Student: The target is a putative Se/S carrier protein-like domain-containing protein from Actinomycetota, possibly just one domain of it. Its sequence is: MREPTVPYVVYGFGSTHDALVGERTLLEADVTTVTIPTPKGIGGLCGISLRVPWLEGADADVALLRAGCRWTARIEMLDF

The starting design is a 65-residue minibinder: QRRLEEIMKYYGGSPREWLADLFQDYQREVAARDNGELSDEEANETIKVLEEWMELTIEEIKKQQ

Co-folded model of the target and the binder:
Amino acid sequence: MREPTVPYVVYGFGSTHDALVGERTLLEADVTTVTIPTPKGIGGLCGISLRVPWLEGADADVALLRAGCRWTARIEMLDF
Amino acid sequence: QRRLEEIMKYYGGSPREWLADLFQDYQREVAARDNGELSDEEANETIKVLEEWMELTIEEIKKQQ
């Protein structure tokens, strides 16, 4: 496999409060962020998640960690 | 403002199923406020956002009927 075919990362959180703090943190850091429904079938997460372009994933990781925003799941989405 | 139909593709289920998930999140946030785990200010902000998402999801369900 030479390269990713679907280029984004999804951050899931254990509470909506944490997801909203994450959203604000990423937007303030100028990371491209889309709030999406948490993919069905993943347990232990609230119903909203944050989608970030895969190429911005490292910047997103840094911004969230510096702000103390702990994700519960980090998923690379390799679909459309 | 995000169009709900554009983002539902990531869910893999129906708007009805997602509404149930959002309502569970809403109930958890209310409980955390009532238990003192979150301040009223923090919780009420999140509750407002959840109410907005639930309202949009209900509107989508009505369109599909």

Where does it sit on the target?

Tutor: Its three helices cover a site that includes the target's Val34 to Pro37 strand, loop residues Lys40, Cys46 and Gly47, and a helix bearing Thr16, His17 and Leu20. The structures are computed, so every effect on binding is a prediction rather than a measurement. Each step mutates the parent sequence, meaning the best design so far.

Student: What happens with Lys9→Val, Glu29→Arg and Leu50→Ile in the binder?

Tutor: The design ranks far worse. In the parent, Lys9 rests against target Phe80, Glu29 grazes target His17, and Leu50 packs against target Thr16. The variant has no reliable placement, so its contacts cannot show which mutation is responsible.

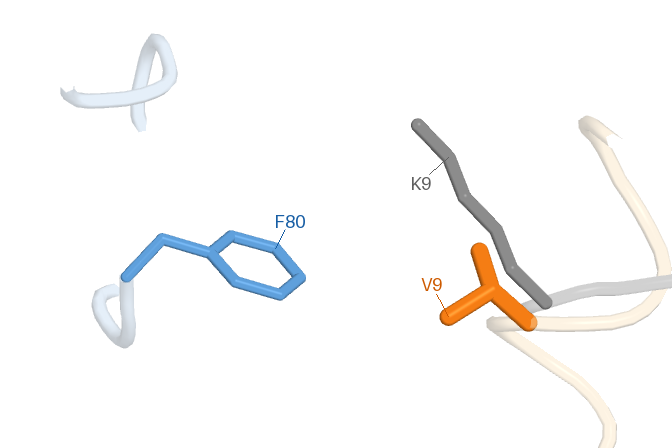
Lys9→Val near target Phe80, with the old side chain gray, the new one orange and target residues blue. In every panel, a dashed line is a polar contact in that particular model; the description keeps to bonds found in a majority of the models.

Student: How about Ile7→Leu, Trp18→Phe and Lys63→Ala?

Tutor: Computed binding goes up, and all three enter the parent sequence. Leu7 keeps target Pro37 but lets go of Ile36. Phe18, in the second helix, lacks tryptophan's hydrogen bond to the target's Gly47 backbone, yet packs against both Gly47 and Pro37. Binder Trp53 also gains contact with that proline, while position 63 has no steady contact either way. A better fit around the proline may explain the gain.

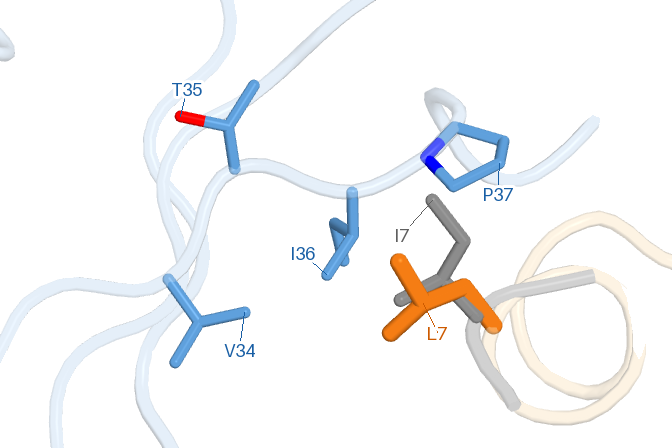
Ile7→Leu beside the target's Val34 to Pro37.

Student: And Asp25→Leu with Glu45→Asp?

Tutor: This is a much poorer predicted binder, with no dependable pose. Asp25, in the second helix, lies against target Cys46 and hydrogen-bonds to the target's Gly47 backbone, a bond leucine's side chain cannot make. Glu45 only brushes target Arg24, so losing the aspartate is the likelier cause.

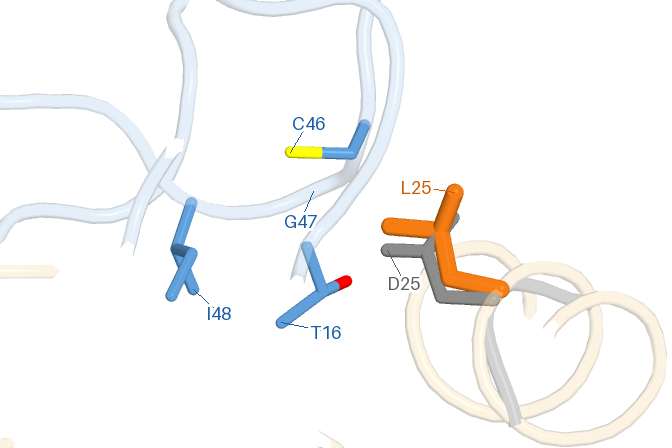
Asp25→Leu laid onto the parent's pose, near target Thr16, Cys46 and Gly47.

Student: What do Met8→Ser, Tyr11→Leu and Gly13→Gln do?

Tutor: Computed binding goes down. Tyr11 packs against target Pro37 and Lys40 and shares a backbone hydrogen bond with that lysine, whereas Leu11 only skims the loop. Ser8 loses a faint touch on target Pro37, and Gln13 makes only glancing contacts. Binder Trp53 leaves the proline too, and gains elsewhere, including an Asp25 hydrogen bond to target Thr16, apparently fail to compensate.

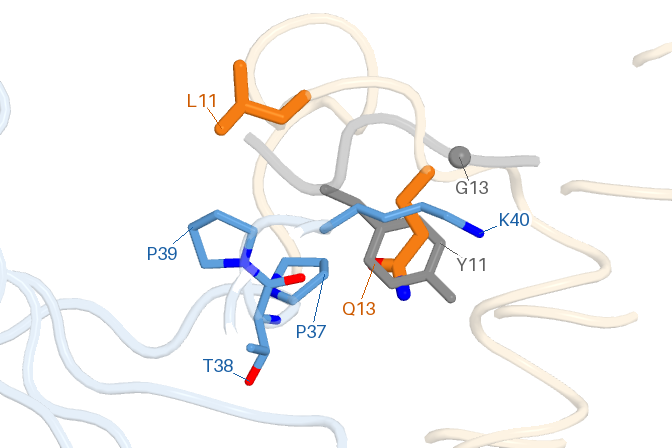
Tyr11→Leu and Gly13→Gln by target Pro37 to Lys40, with the old binder laid onto the new pose.

Student: What about Tyr11→Met with Trp53→Ala?

Tutor: It ranks about the same, and the parent stays. Met11 merely brushes target Pro37, and Ala53 gives up tryptophan's packing against target Thr35, Ile36, Pro37 and Ile48. The binder shifts, however: its Arg3 meets target Leu20 and forms a salt bridge with target Glu23, while its Glu6 reaches target Val34. These contacts may offset the losses.

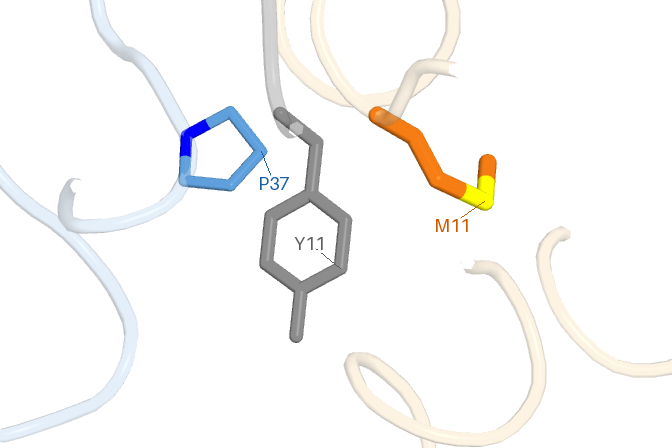
Tyr11→Met near target Pro37, with the old binder laid onto the new pose.

Student: How do Leu7→Phe, Tyr10→His and Asp25→Glu fare?

Tutor: Computed binding drops sharply. Phe7 scarcely reaches target Pro37, and binder Thr46 loses target Leu20. Yet His10 retains tyrosine's hydrogen bond to target Arg51, and Glu25 keeps the aspartate's contacts while adding a hydrogen bond to target Thr16. The contacts do not readily explain so large a fall.

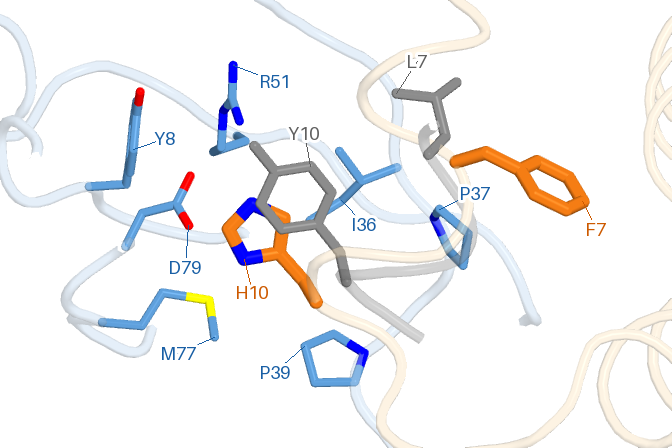
Tyr10→His and Leu7→Phe among target Ile36, Pro37, Arg51 and Met77.

Student: And Asp25→Met, Glu37→Gly and Trp53→Glu?

Tutor: That combination ranks far worse and cannot be placed with confidence. Met25 cannot reproduce aspartate's bond to target Gly47, and Glu53 puts a charge where a large ring covers mostly nonpolar target residues. Either could hurt. The binder's loop residue Glu37 has no steady contact to lose.

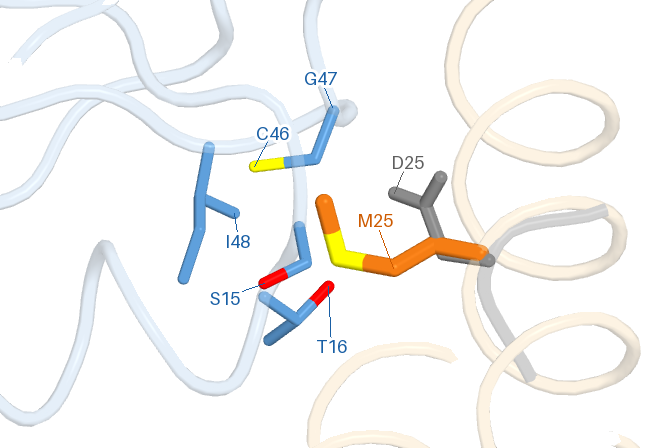
Asp25→Met laid onto the parent's pose, beside target Thr16, Cys46 and Gly47.

Student: What comes of Glu6→Phe, Asp25→Asn and Trp53→Phe?

Tutor: A far poorer predicted binder, with an uncertain pose. Glu6 has no stable target partner in the parent. Asn25 removes the charge beside target Gly47, and Phe53 offers the target strand a smaller ring. Even these conservative changes may matter, though their effects cannot be separated.

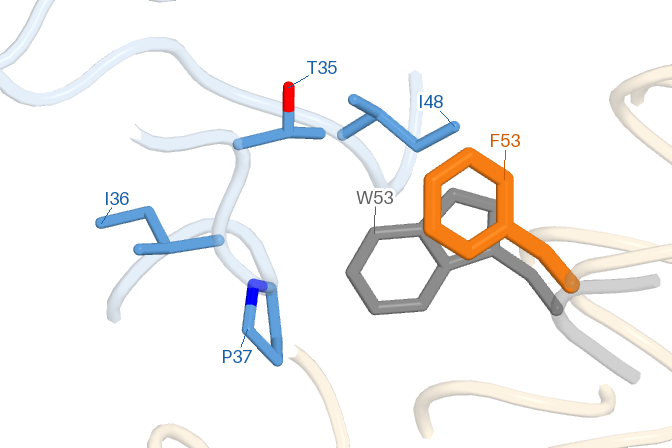
Trp53→Phe with target Thr35, Ile36, Pro37 and Ile48.

Student: How does Tyr11→Gln with Leu50→Lys compare?

Tutor: It ranks far worse, and no trustworthy pose emerges. Gln11 removes the ring lying against target Pro37 and Lys40, while Lys50 brings a charge to where leucine meets target Thr16. Both plausibly cost nonpolar packing.

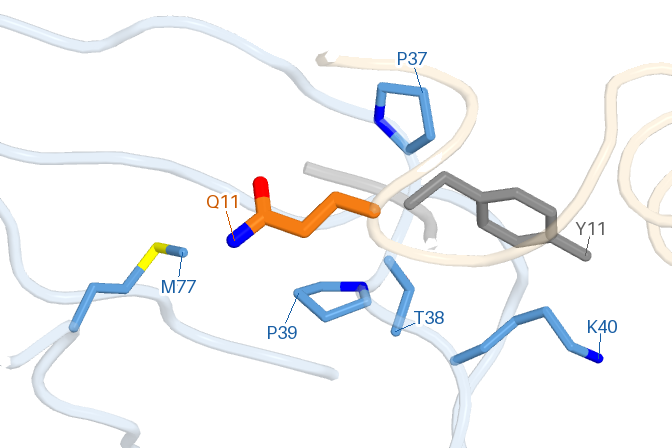
Tyr11→Gln laid onto the parent's pose, near target Pro37 to Lys40.

Student: What about Tyr10→Gly and Leu38→Val?

Tutor: This is a better predicted binder, and it becomes the parent sequence. Gly10 gives up tyrosine's packing against target Ile36 and Arg51, along with the hydrogen bond to that arginine. Val38 loses target His17, and binder Leu7 loses target Pro37. Binder Tyr11 does gain target Thr38, but with so much lost, the contacts leave the improvement largely unexplained.

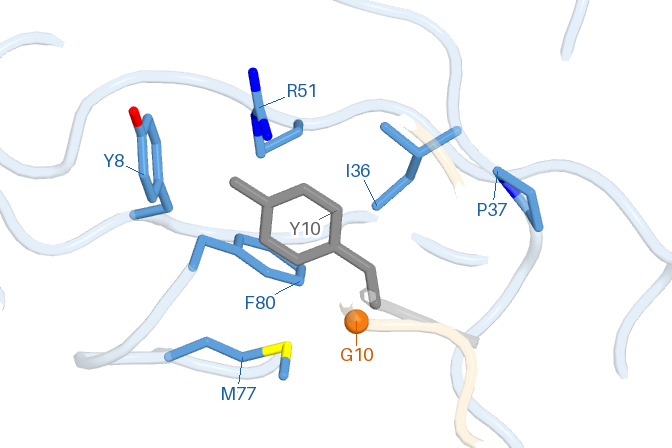
Tyr10→Gly near target Ile36, Arg51 and Phe80.

Student: And Met8→Arg with Glu29→Leu?

Tutor: Computed binding goes down steeply, leaving no reliable pose. Met8 now packs against target Pro37, whose nonpolar ring may suit charged arginine poorly. Glu29 only grazes target His17, but its replacement could also contribute.

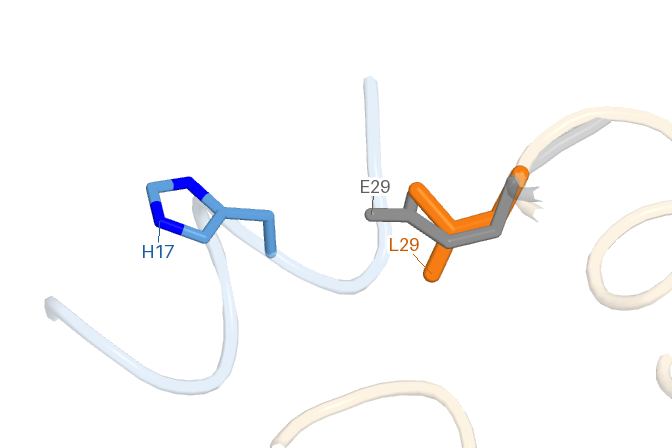
Glu29→Leu laid onto the parent's pose, beside target His17.

Student: What happens with Asp25→His and Leu50→Gln?

Tutor: The variant ranks far worse. His25 still touches target Cys46, but its hydrogen bond goes to the target's Leu45 backbone instead of Gly47. Gln50 hardly reaches target Thr16, and binder Tyr11 and Thr46 lose target Thr38 and Leu20, respectively. Some new packing appears elsewhere, but the overall fit seems disturbed.

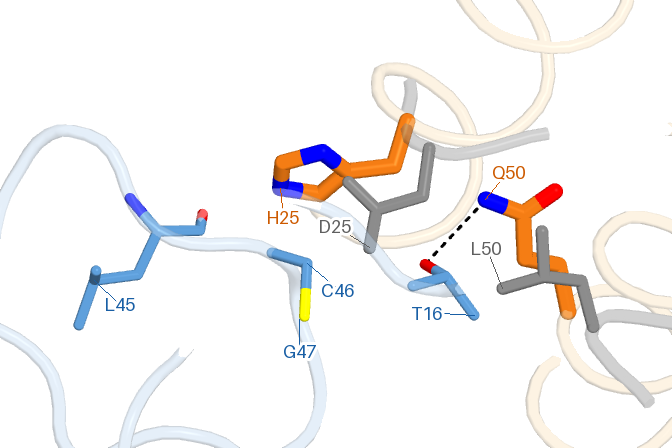
Asp25→His and Leu50→Gln with target Thr16, Leu45, Cys46 and Gly47.

Student: How about Tyr11→Asp and Gly12→Leu?

Tutor: They make a much poorer predicted binder. Asp11 holds none of tyrosine's contacts with target Pro37, Thr38 and Lys40, and Leu12 trades a faint touch on that lysine for one on the proline. The pose shifts and binder Arg3 pairs with target Glu23, which apparently cannot make up the difference here.

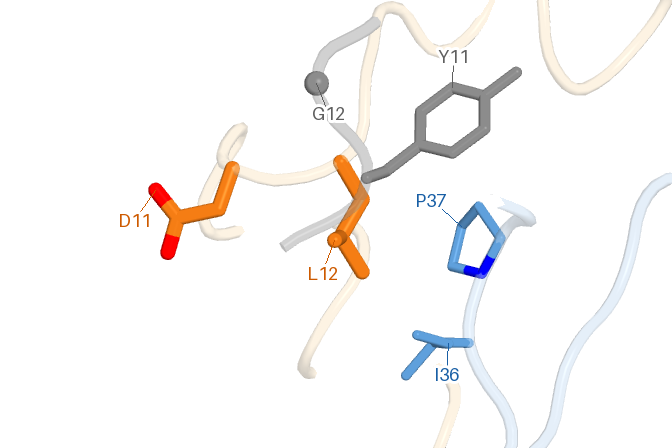
Tyr11→Asp and Gly12→Leu near target Ile36 and Pro37, with the old binder laid onto the new pose.

Student: What does the step with Leu4→Met and Met8→Leu give?

Tutor: It ranks better, and both mutations are carried forward. Position 4 has no steady contact before or after, and Leu8 packs against target Pro37 as methionine does. Binder Leu7 regains that proline, and Trp53 regains target Ile36. The pair may seat the first helix more snugly, though neither can be credited alone.

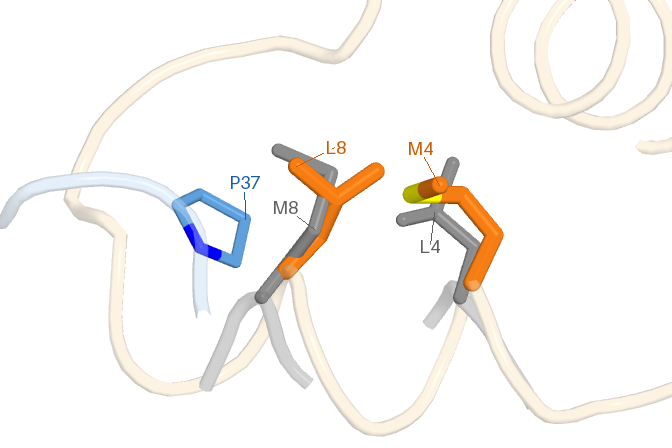
Met8→Leu and Leu4→Met with target Pro37.

Student: And Gly10→Ala, Gly12→Ala and Phe18→Tyr?

Tutor: Computed binding goes down. Tyr18 keeps target Pro37 and adds packing and a hydrogen bond at the target's Gly47 backbone. However, the alanines lose the glycines' light touches on target Pro39 and Lys40, and Tyr11 loses target Thr38. Perhaps the flanking glycines let Tyr11 settle against the loop.

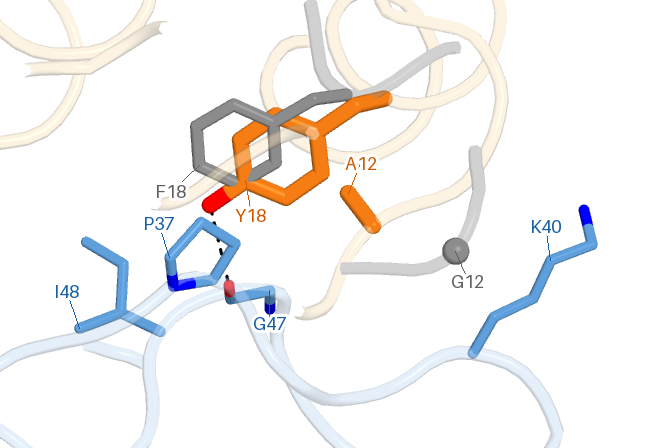
Phe18→Tyr and Gly12→Ala near target Pro37, Lys40, Gly47 and Ile48.

Student: How does Asp25→Arg with Glu42→Val do?

Tutor: It ranks far worse, without a convincing placement. Arg25 puts a long, positive side chain where a short, negative one meets the target's Gly47 backbone, probably a poor match. Val42 also replaces a residue that packs against target His17.

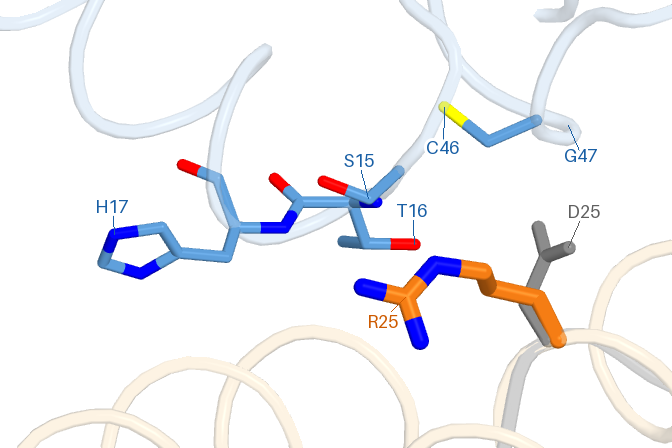
Asp25→Arg laid onto the parent's pose, near target Thr16, Cys46 and Gly47.

Student: What about Glu17→Gln with Asp25→Leu?

Tutor: Computed binding falls a long way, and the pose is unresolved. Neutral Gln17 cannot keep the salt bridge to target Lys40, and Leu25 lacks the group that bonds to target Gly47. This leucine has now fared badly with different partners, which strengthens the suspicion against it.

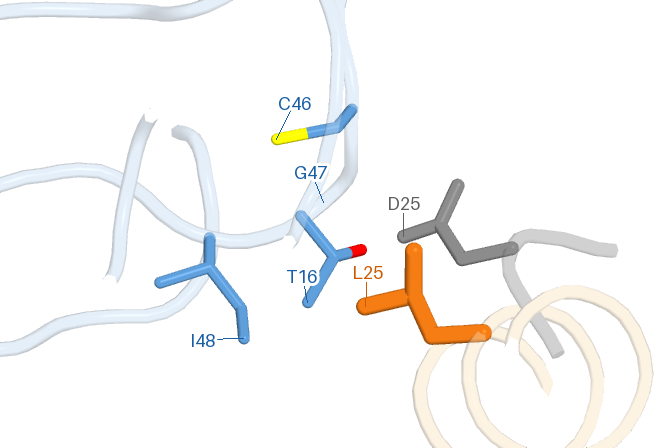
Asp25→Leu with target Thr16, Cys46, Gly47 and Ile48.

Student: And Leu7→Ala, Tyr11→His and Val49→Ile?

Tutor: The result is a far poorer predicted binder. Ala7 still meets target Pro37, and Ile49 still meets target Leu20. His11 keeps the proline and the backbone bond to target Lys40, but loses packing against target Thr38 and Lys40. Binder Trp53 also loses target Ile36 and Ile48, so thinner packing may be the cause.

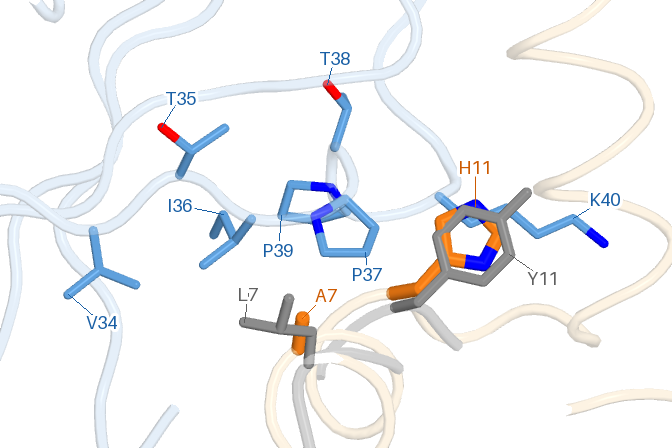
Tyr11→His and Leu7→Ala along the target's Val34 to Lys40.

Student: What do Leu7→Pro and Trp53→Gln do?

Tutor: The design ranks far worse. Pro7 still touches target Pro37, but proline can distort a helix, and Gln53 keeps none of tryptophan's contacts. The binder shifts, and a new salt bridge from its Arg2 to target Glu23 seems too little to compensate.

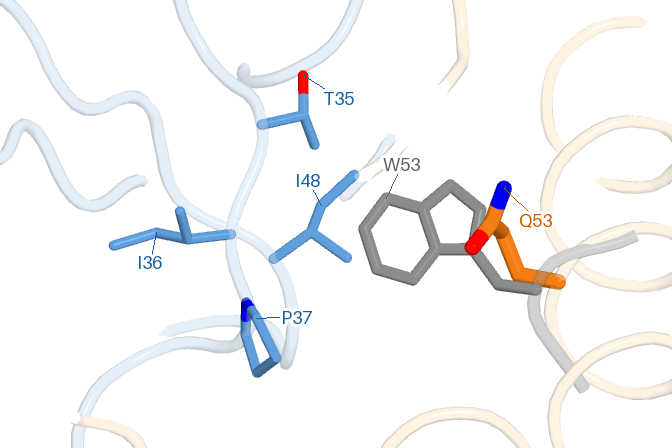
Trp53→Gln beside target Thr35, Ile36, Pro37 and Ile48.

Student: Which design is best overall?

Tutor: The one carrying Leu4→Met, Ile7→Leu, Met8→Leu, Tyr10→Gly, Trp18→Phe, Leu38→Val and Lys63→Ala. It ranks far better than the start, and its interface is predicted with confidence. Its sequence is: QRRMEELLKGYGGSPREFLADLFQDYQREVAARDNGEVSDEEANETIKVLEEWMELTIEEIKAQQ

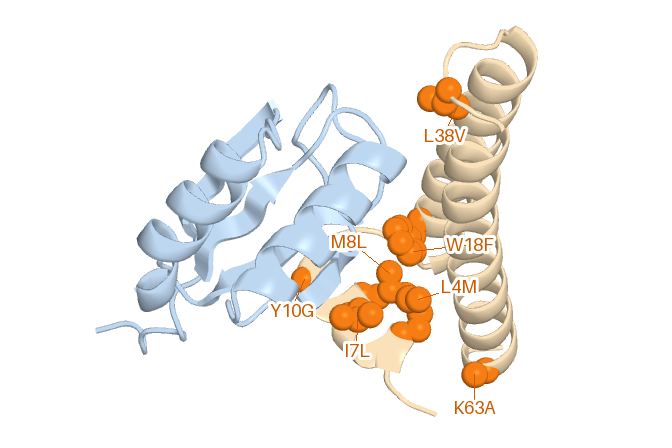
The whole final complex, with the target pale blue, the binder pale orange and side chains that differ from the start as orange spheres.

Student: So what does this target want from a binder?

Tutor: The predictions favor nonpolar and aromatic side chains around target Pro37, supplied by binder Leu7, Leu8, Tyr11, Phe18 and Trp53. Tyr11, flanked by glycines, also bonds through its backbone to target Lys40, which pairs with the binder's acidic Glu17. Short, acidic Asp25 suits the target's Cys46 and Gly47 loop, while binder Glu42, Thr46 and the nonpolar Val49 and Leu50 cover the target helix at Thr16, His17 and Leu20.

Because the mutations come in groups, each preference is an inference. The strongest is to keep Asp25, since every variant replacing it ranks far worse, as do those replacing Leu50. The predictions also discourage polar or charged replacements at binder positions 8, 11 and 53, although Met11 with Ala53 holds level in a shifted pose. Added hydrogen bonds are no guarantee of a gain, and the favored designs even give some up while keeping the aspartate's bond and the packing around the target's proline.